Student: The target is a STAS domain-containing protein from Euryarchaeota, with this sequence: MKKIPALRYRWGNTLDITTADREGKIVLSVTGRVDTSTAPELEQAINRQIENQKRQILLNFAGVTYISSGGLRVLLATAKKLKNPQDKFGLCCLAPEVLKILKLAGFTSIFAIYPSEGEALAGW

The starting design is a 68-residue minibinder: SKNLTPAQRKRIAKAEKKFAKSNKKLMKVLVRDADIGEENETEEENAEFDKLGAQRDKDAIALLKELQ

Modelled complex:
């Protein structure tokens, strides 16, 4: 029995996560809503990198329109896991509205946030 | 690029206050749970996170709608 990739269309509560390796620095480009139903997908993608000893991880949130409490929980857990001096963890390319919510939530003092991938990786 | 009317500014400020309040409650639980570790969380603690998270998320979505 042969299976065709069954889903070319993503259901409304899914994430697209793509991985790029930029000279040992991992960029996860995320598109969609990071909500209670999708936050586990983001967490799993991050944890796979950590399990593979990739501990310099940038989340490109250019396609992210919303981050729920579940998404924030994942980001906090990731920051705690990547505490070693050589570890790097940050976000980039946040839409202005999402950045404002993170600022009001107090998260801009917890996470390194960059305007672009280039600016993030330049200091890594 | 913010050509906001006074009424829009008031609605945004109100939504920001609601979000800040519910977010503060959620952050207390998030910090506490991070100190305990996920494997040691009780059913009651997870239910508390779910309740506070739902309110924060509602307020976040309302704020996002006002910012558009």
């Amino acid at each position: 029995m042969k299976k065709i990739p069954a889903l070319r269309y993503r259901w409304g509560n899914t994430l697209d996560i793509t991985t790029a390796d930029r000279e040992g620095k991992i960029v996860l480009s995320v598109t969609g809503r990071v909500d209670t139903s999708t936050a586990p997908e983001l967490e799993q993608a991050i944890n796979r990198q950590i399990e593979n000893q990739k501990r310099q991880i940038l989340l490109n949130f250019a396609g992210v329109t919303y981050i729920s409490s579940g998404g924030l929980r994942v980001l906090l857990a990731t920051a705690k896991k990547l505490k070693n001096p050589q570890d790097k963890f940050g976000l980039c390319c946040l839409a202005p509205e999402v950045l404002k919510i993170l600022k009001l939530a107090g998260f801009t003092s917890i996470f390194a946030i960059y305007p672009s991938e280039g600016e993030a990786l330049a200091g890594w | 690029s913010k050509n906001l009317t006074p009424a829009q500014r008031k609605r945004i400020a109100k939504a920001e206050k609601k979000f800040a309040k519910s977010n503060k409650k959620l952050m207390k639980v998030l910090v506490r749970d991070a100190d305990i570790g996920e494997e040691n969380e009780t059913e009651e603690e997870n239910a508390e996170f779910d309740k506070l998270g739902a309110q924060r998320d509602k307020d976040a979505i309302a704020l996002l709608k006002e910012l558009q």

Where do they meet?

Tutor: The binder's two helices, joined by a loop, lie across a mostly helical site. The target offers hydrophobic side chains such as L76, I101, L104 and F107, a run of small residues at S68, S69 and G70, and charges including E43, R73, K80 and K100. Every structure and effect discussed here is predicted, with no binding measurements behind it.

Student: Let's call the best design so far the template. In the binder's first helix, I12 only grazes target K100. What does I12→V do?

Tutor: It is predicted to be tolerated, and the template stays as it is. Valine grazes K100 too, so the missing carbon probably contributes little.

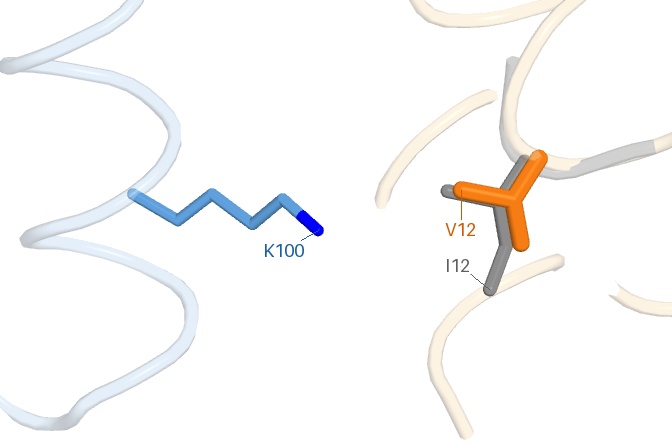
I12→V beside target K100, with the old side chain gray, the new one orange and target residues blue. Dashes in these pictures mark polar contacts in a single prediction; a bond that most other predictions lack is treated as absent in the text.

Student: Binder E16 forms a salt bridge with target K100 and rests against L104. What about E16→D?

Tutor: That design ranks lower, and its placement on the target is uncertain. Aspartate keeps the charge but is one carbon shorter, so it may struggle to reach the same partners.

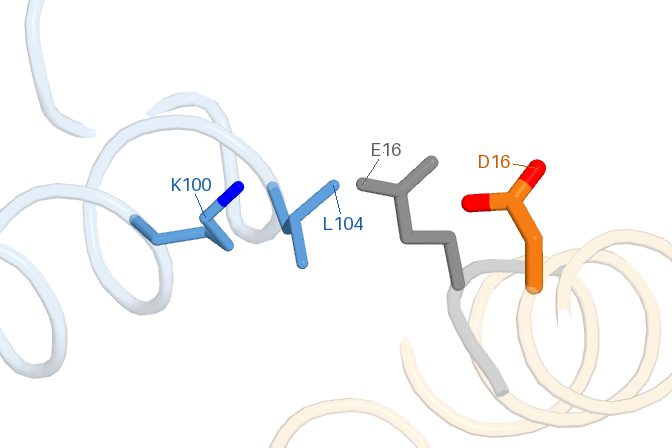
E16→D with target K100 and L104.

Student: In the second helix, R56 hydrogen-bonds to the backbone of target I67. How does R56→E fare?

Tutor: Predicted affinity decreases sharply, and no reliable bound arrangement emerges. Arginine can donate a hydrogen bond to a backbone carbonyl, whereas glutamate cannot. Either that loss or the reversed charge could be responsible.

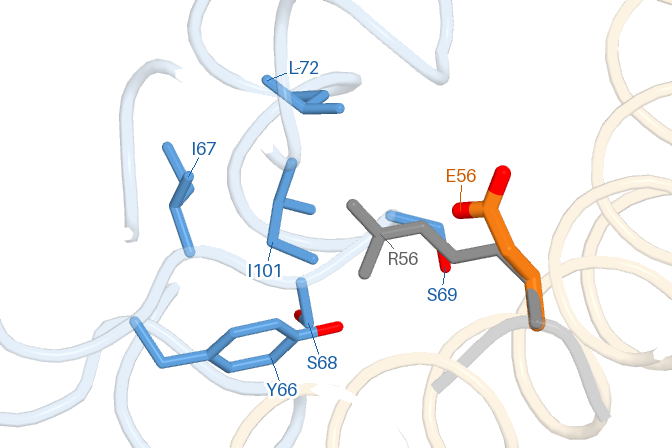
R56→E near target Y66, I67, S68 and S69.

Student: Binder G53 just brushes target S69. What happens with G53→K?

Tutor: It is predicted to be very damaging, leaving no trustworthy pose. Glycine probably lets this helix approach the target too closely for a lysine to fit between them.

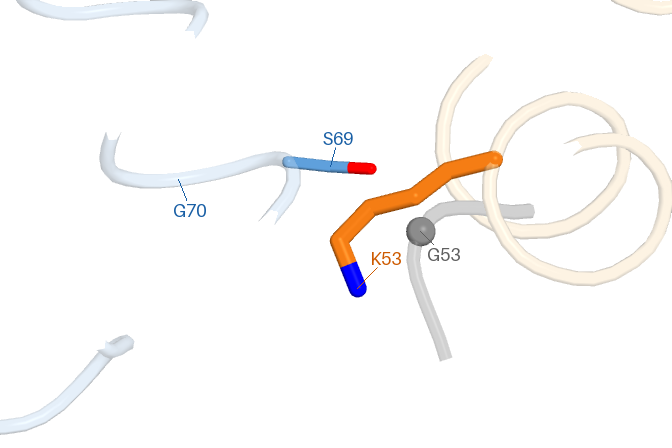
G53→K opposite target S69 and G70.

Student: E41, in the binder's loop, makes a salt bridge with target R73. And E41→V?

Tutor: This design ranks higher and becomes the template. Valine makes no lasting contact with the target, so the contacts don't explain the gain. An effect on the loop's shape is possible, but the safer lesson is that a modelled salt bridge is not always worth keeping.

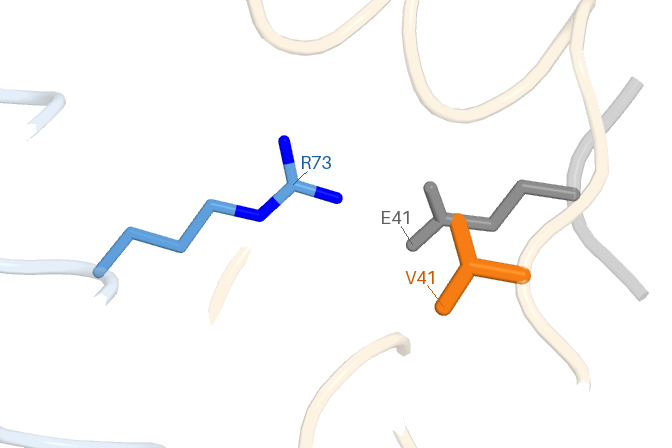
E41→V with target R73.

Student: In this template, the backbone of G53 hydrogen-bonds to target S69. What does G53→H do?

Tutor: It is expected to hurt badly, and the binder cannot be placed with confidence. Histidine and lysine differ in shape and chemistry, so their shared outcome suggests a lack of room at this position.

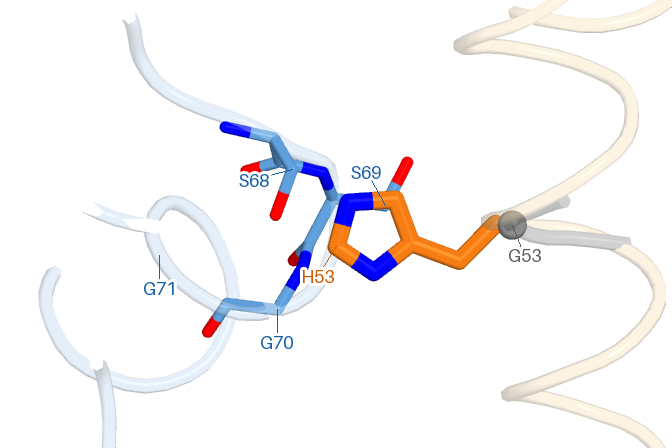
G53→H laid onto the earlier design's pose, beside target S68, S69, G70 and G71.

Student: Binder D57 sits against target S68 and S69, hydrogen-bonding to both the side chain and the backbone of S69. What about D57→A?

Tutor: The mutation is predicted to impair binding severely, with no dependable pose to inspect. Alanine's methyl group can make neither hydrogen bond, which suggests that the carboxylate anchors the helix to this part of the target.

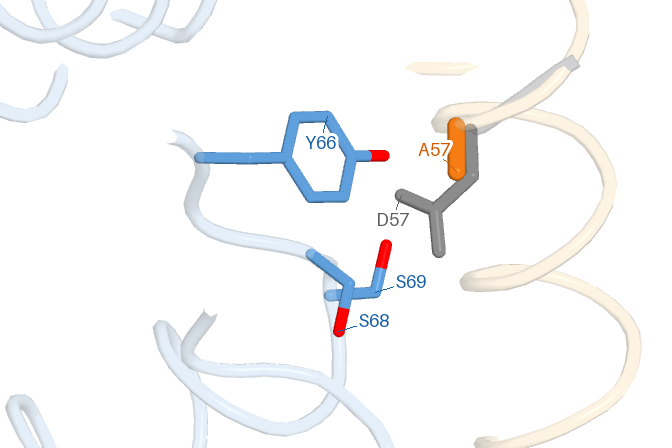
D57→A laid onto the earlier design's pose, with target Y66, S68 and S69.

Student: L30, in the first helix, lies against target R73 and F107. How does L30→W compare?

Tutor: It ranks far lower, and its contacts are uncertain. Both side chains are hydrophobic, but tryptophan's rigid double ring is probably too large for the space that leucine occupies.

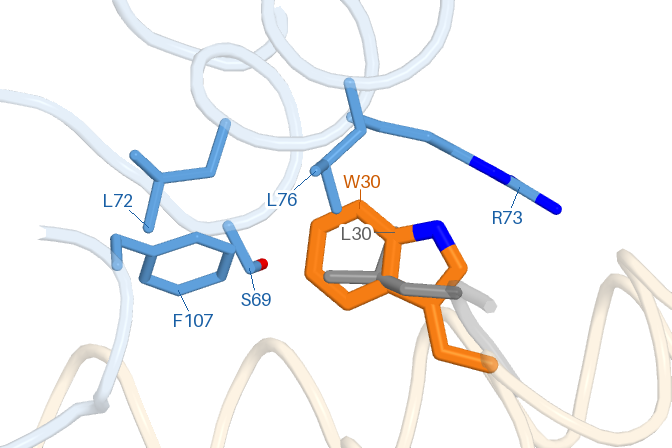
L30→W among target L72, R73, L76 and F107.

Student: A60, in the second helix, has no consistent contact with the target. What comes of A60→L?

Tutor: Predicted affinity increases, and L60 joins V41 in the template. Leucine reaches target I101, plausibly filling a hydrophobic gap that alanine leaves open. Binder F19 and N23 lose their packing against target A105, so the change seems to be felt across both helices.

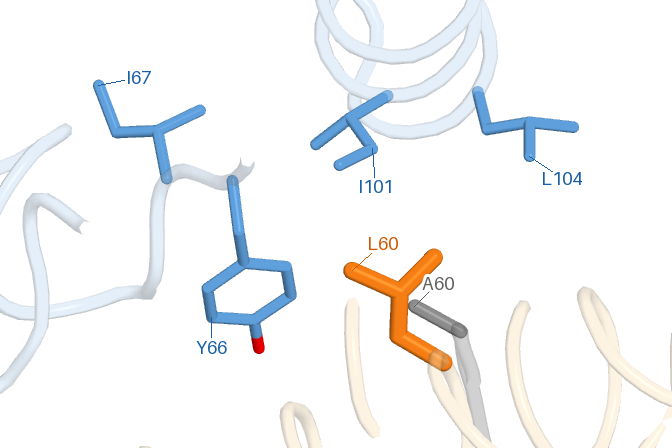
A60→L with target Y66, I67, I101 and L104.

Student: The binder's loop residue E38 forms a salt bridge with target K81, but also lies near the like charge of target E43. What does E38→K do?

Tutor: The ranking hardly moves, so the template keeps E38. Lysine forms a salt bridge with E43 while the one with K81 disappears, and the gains and losses may simply cancel.

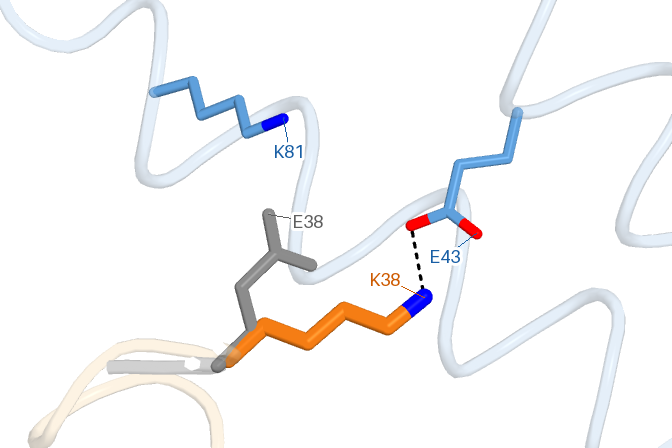
E38→K with target E43 and K81.

Student: And E38→L, replacing that same glutamate near target E43 and K81?

Tutor: That is predicted to be advantageous, and it is carried forward. Leucine nestles against target E43, R73, V74 and A77. Elsewhere, binder N23 regains its packing on target A105, and binder L30 gains contacts with target L72 and F107. Since reversing the charge makes little difference, the benefit likely comes from covering nonpolar surface, which even charged residues offer along their carbon chains.

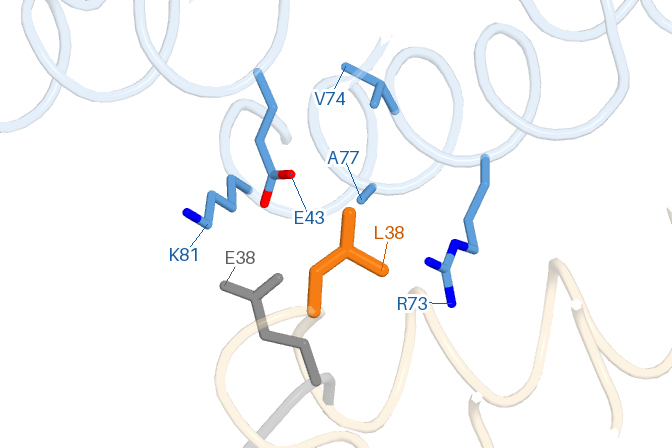
E38→L with target E43, R73, V74, A77 and K81.

Student: Binder L64 leans on target K100. How does L64→Y turn out?

Tutor: It is expected to hurt, so leucine stays. Tyrosine still leans on K100, and the contacts give no clear reason for the decline.

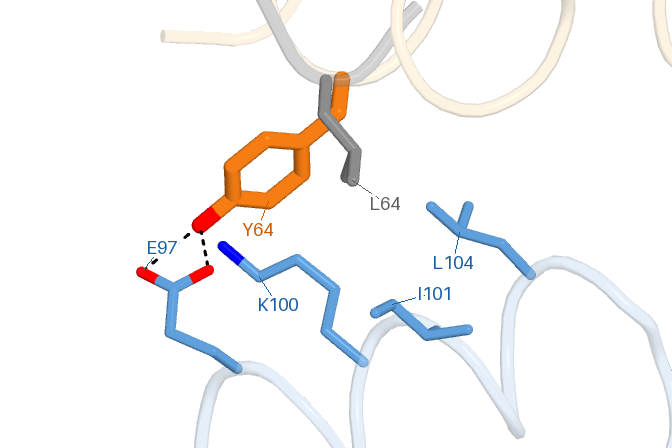
L64→Y near target E97, K100, I101 and L104.

Student: Binder L38 now touches target E43, R73, V74 and A77. What about L38→I?

Tutor: Predicted affinity is about the same, and the template retains leucine. Isoleucine touches the same residues, while binder E39 comes near the like charge of target E43. The patch appears to accept either branching pattern.

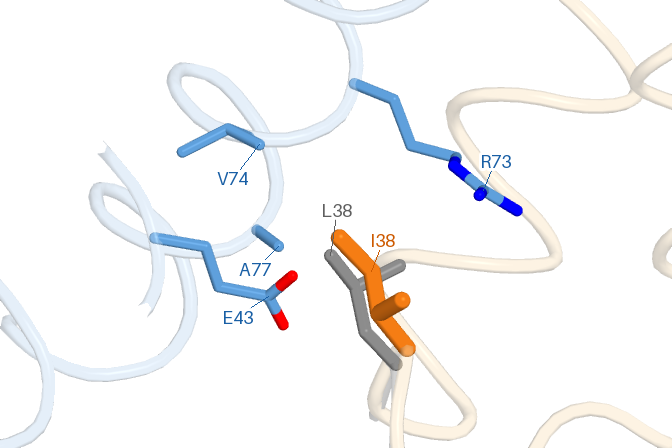
L38→I with target E43, R73, V74 and A77.

Student: F19, in the first helix, rests on target L104 and A105. What happens with F19→L?

Tutor: The two designs rank about level, and F19 stays. Leucine keeps the contact with L104 but not with A105, suggesting that a smaller hydrophobic side chain can do most of the ring's work.

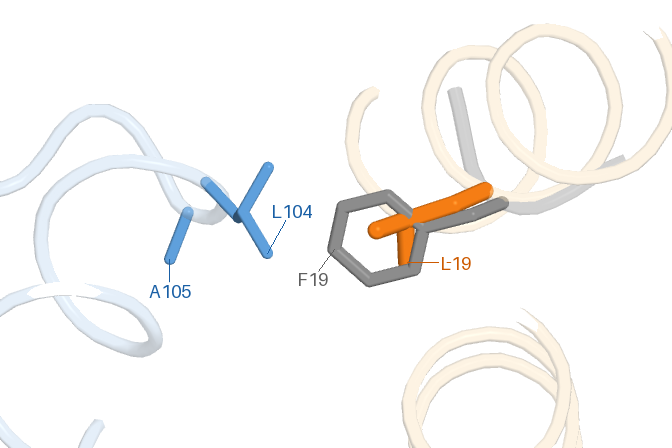
F19→L beside target L104 and A105.

Student: Binder A34 is tucked against target L76, A77 and K80. What does A34→G do?

Tutor: It is predicted to be highly damaging. Glycine holds no stable contact there, and the interface rearranges. Binder I36 now meets target L76 and K80, but binder L26 loses target S69, and binder L30 loses target L72 and F107. Alanine's methyl group probably helps seat the helix, and glycine's flexibility may also loosen it.

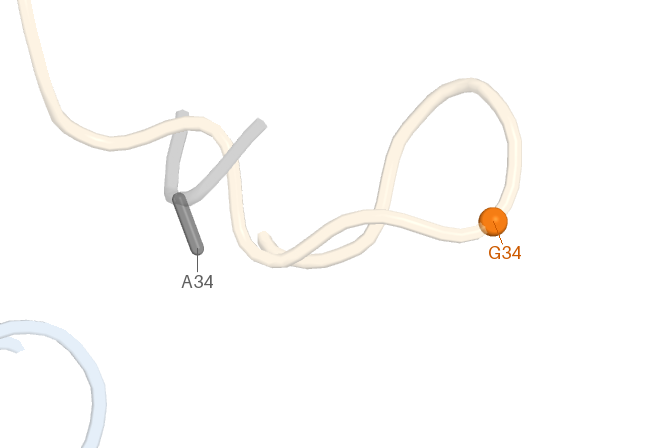
A34→G, with the old binder laid onto the new pose and no target residue close enough to be drawn.

Student: Binder M27 contacts target F107. How does M27→Y fare?

Tutor: It is predicted to be tolerated, without displacing the template. Tyrosine keeps F107 and also reaches target I110, so an added contact need not bring a higher rank.

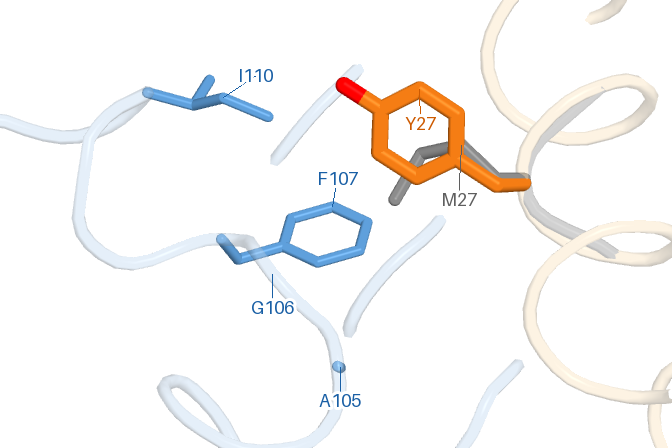
M27→Y with target A105, G106, F107 and I110.

Student: Binder V31 makes only glancing contact with target L76. And V31→I?

Tutor: Predicted binding is essentially unchanged, and valine remains. Isoleucine also just skims L76, so this position probably lies at the rim of the interface.

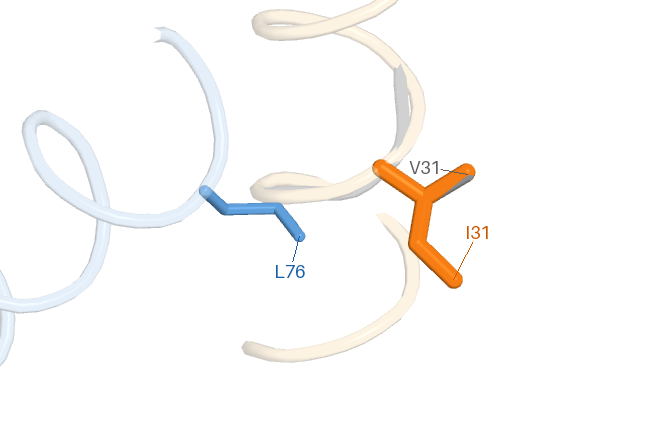
V31→I beside target L76.

Student: Back at binder M27, against target F107, what about M27→V?

Tutor: It ranks alongside the template, which keeps methionine. Valine also contacts F107. With methionine, tyrosine and valine faring alike, side-chain size seems to matter little here.

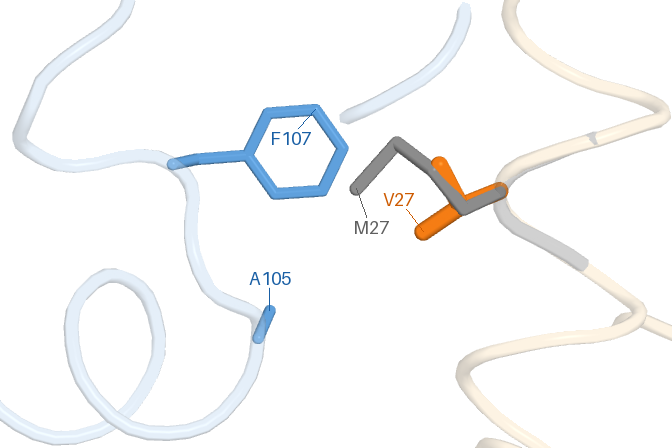
M27→V with target A105 and F107.

Student: Which design is best overall?

Tutor: The one carrying E41→V, A60→L and E38→L, which ranks far higher than the start and has a confidently predicted interface. Its sequence is: SKNLTPAQRKRIAKAEKKFAKSNKKLMKVLVRDADIGLENVTEEENAEFDKLGAQRDKDLIALLKELQ

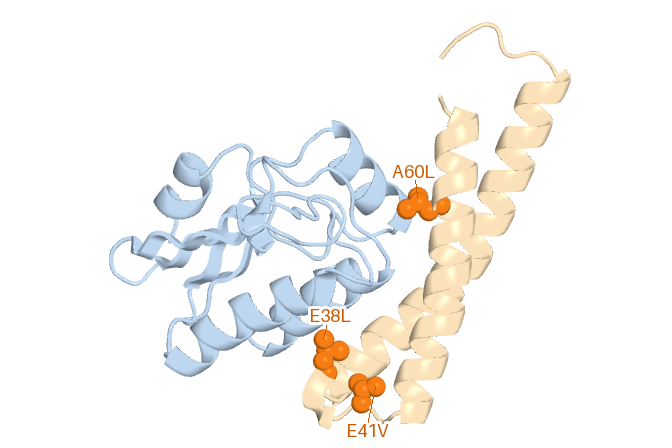
The whole final complex, with the target pale blue, the binder pale orange and the side chains that differ from the start as orange spheres.

Student: So what does this target want from a binder?

Tutor: The predictions favor a close polar fit around target residues 67 to 69, with aspartate at binder position 57 for hydrogen bonding and glycine at 53, apparently for room. They also prefer arginine to glutamate at 56 and glutamate to aspartate at 16, although neither position keeps a steady contact in the final model.

They favor hydrophobic side chains of suitable size as well: binder L30 against target L72, R73 and F107, binder A34 against target L76, A77 and K80, leucine or isoleucine at 38 by target V74 and A77, and leucine at 60 against target I101. Valine is preferred to glutamate at binder position 41, while 12, 19, 27 and 31 accept the substitutions tried. Binder D33 and D35 form modelled salt bridges with target R73 and K80, respectively, and binder F49 covers target S69 and G70, but no mutation tests their importance.

In the binder, the predictions argue against bulk at 53, tryptophan at 30, tyrosine at 64, a reversed charge at 56, and trimming away the carboxylate of D57 or the methyl group of A34.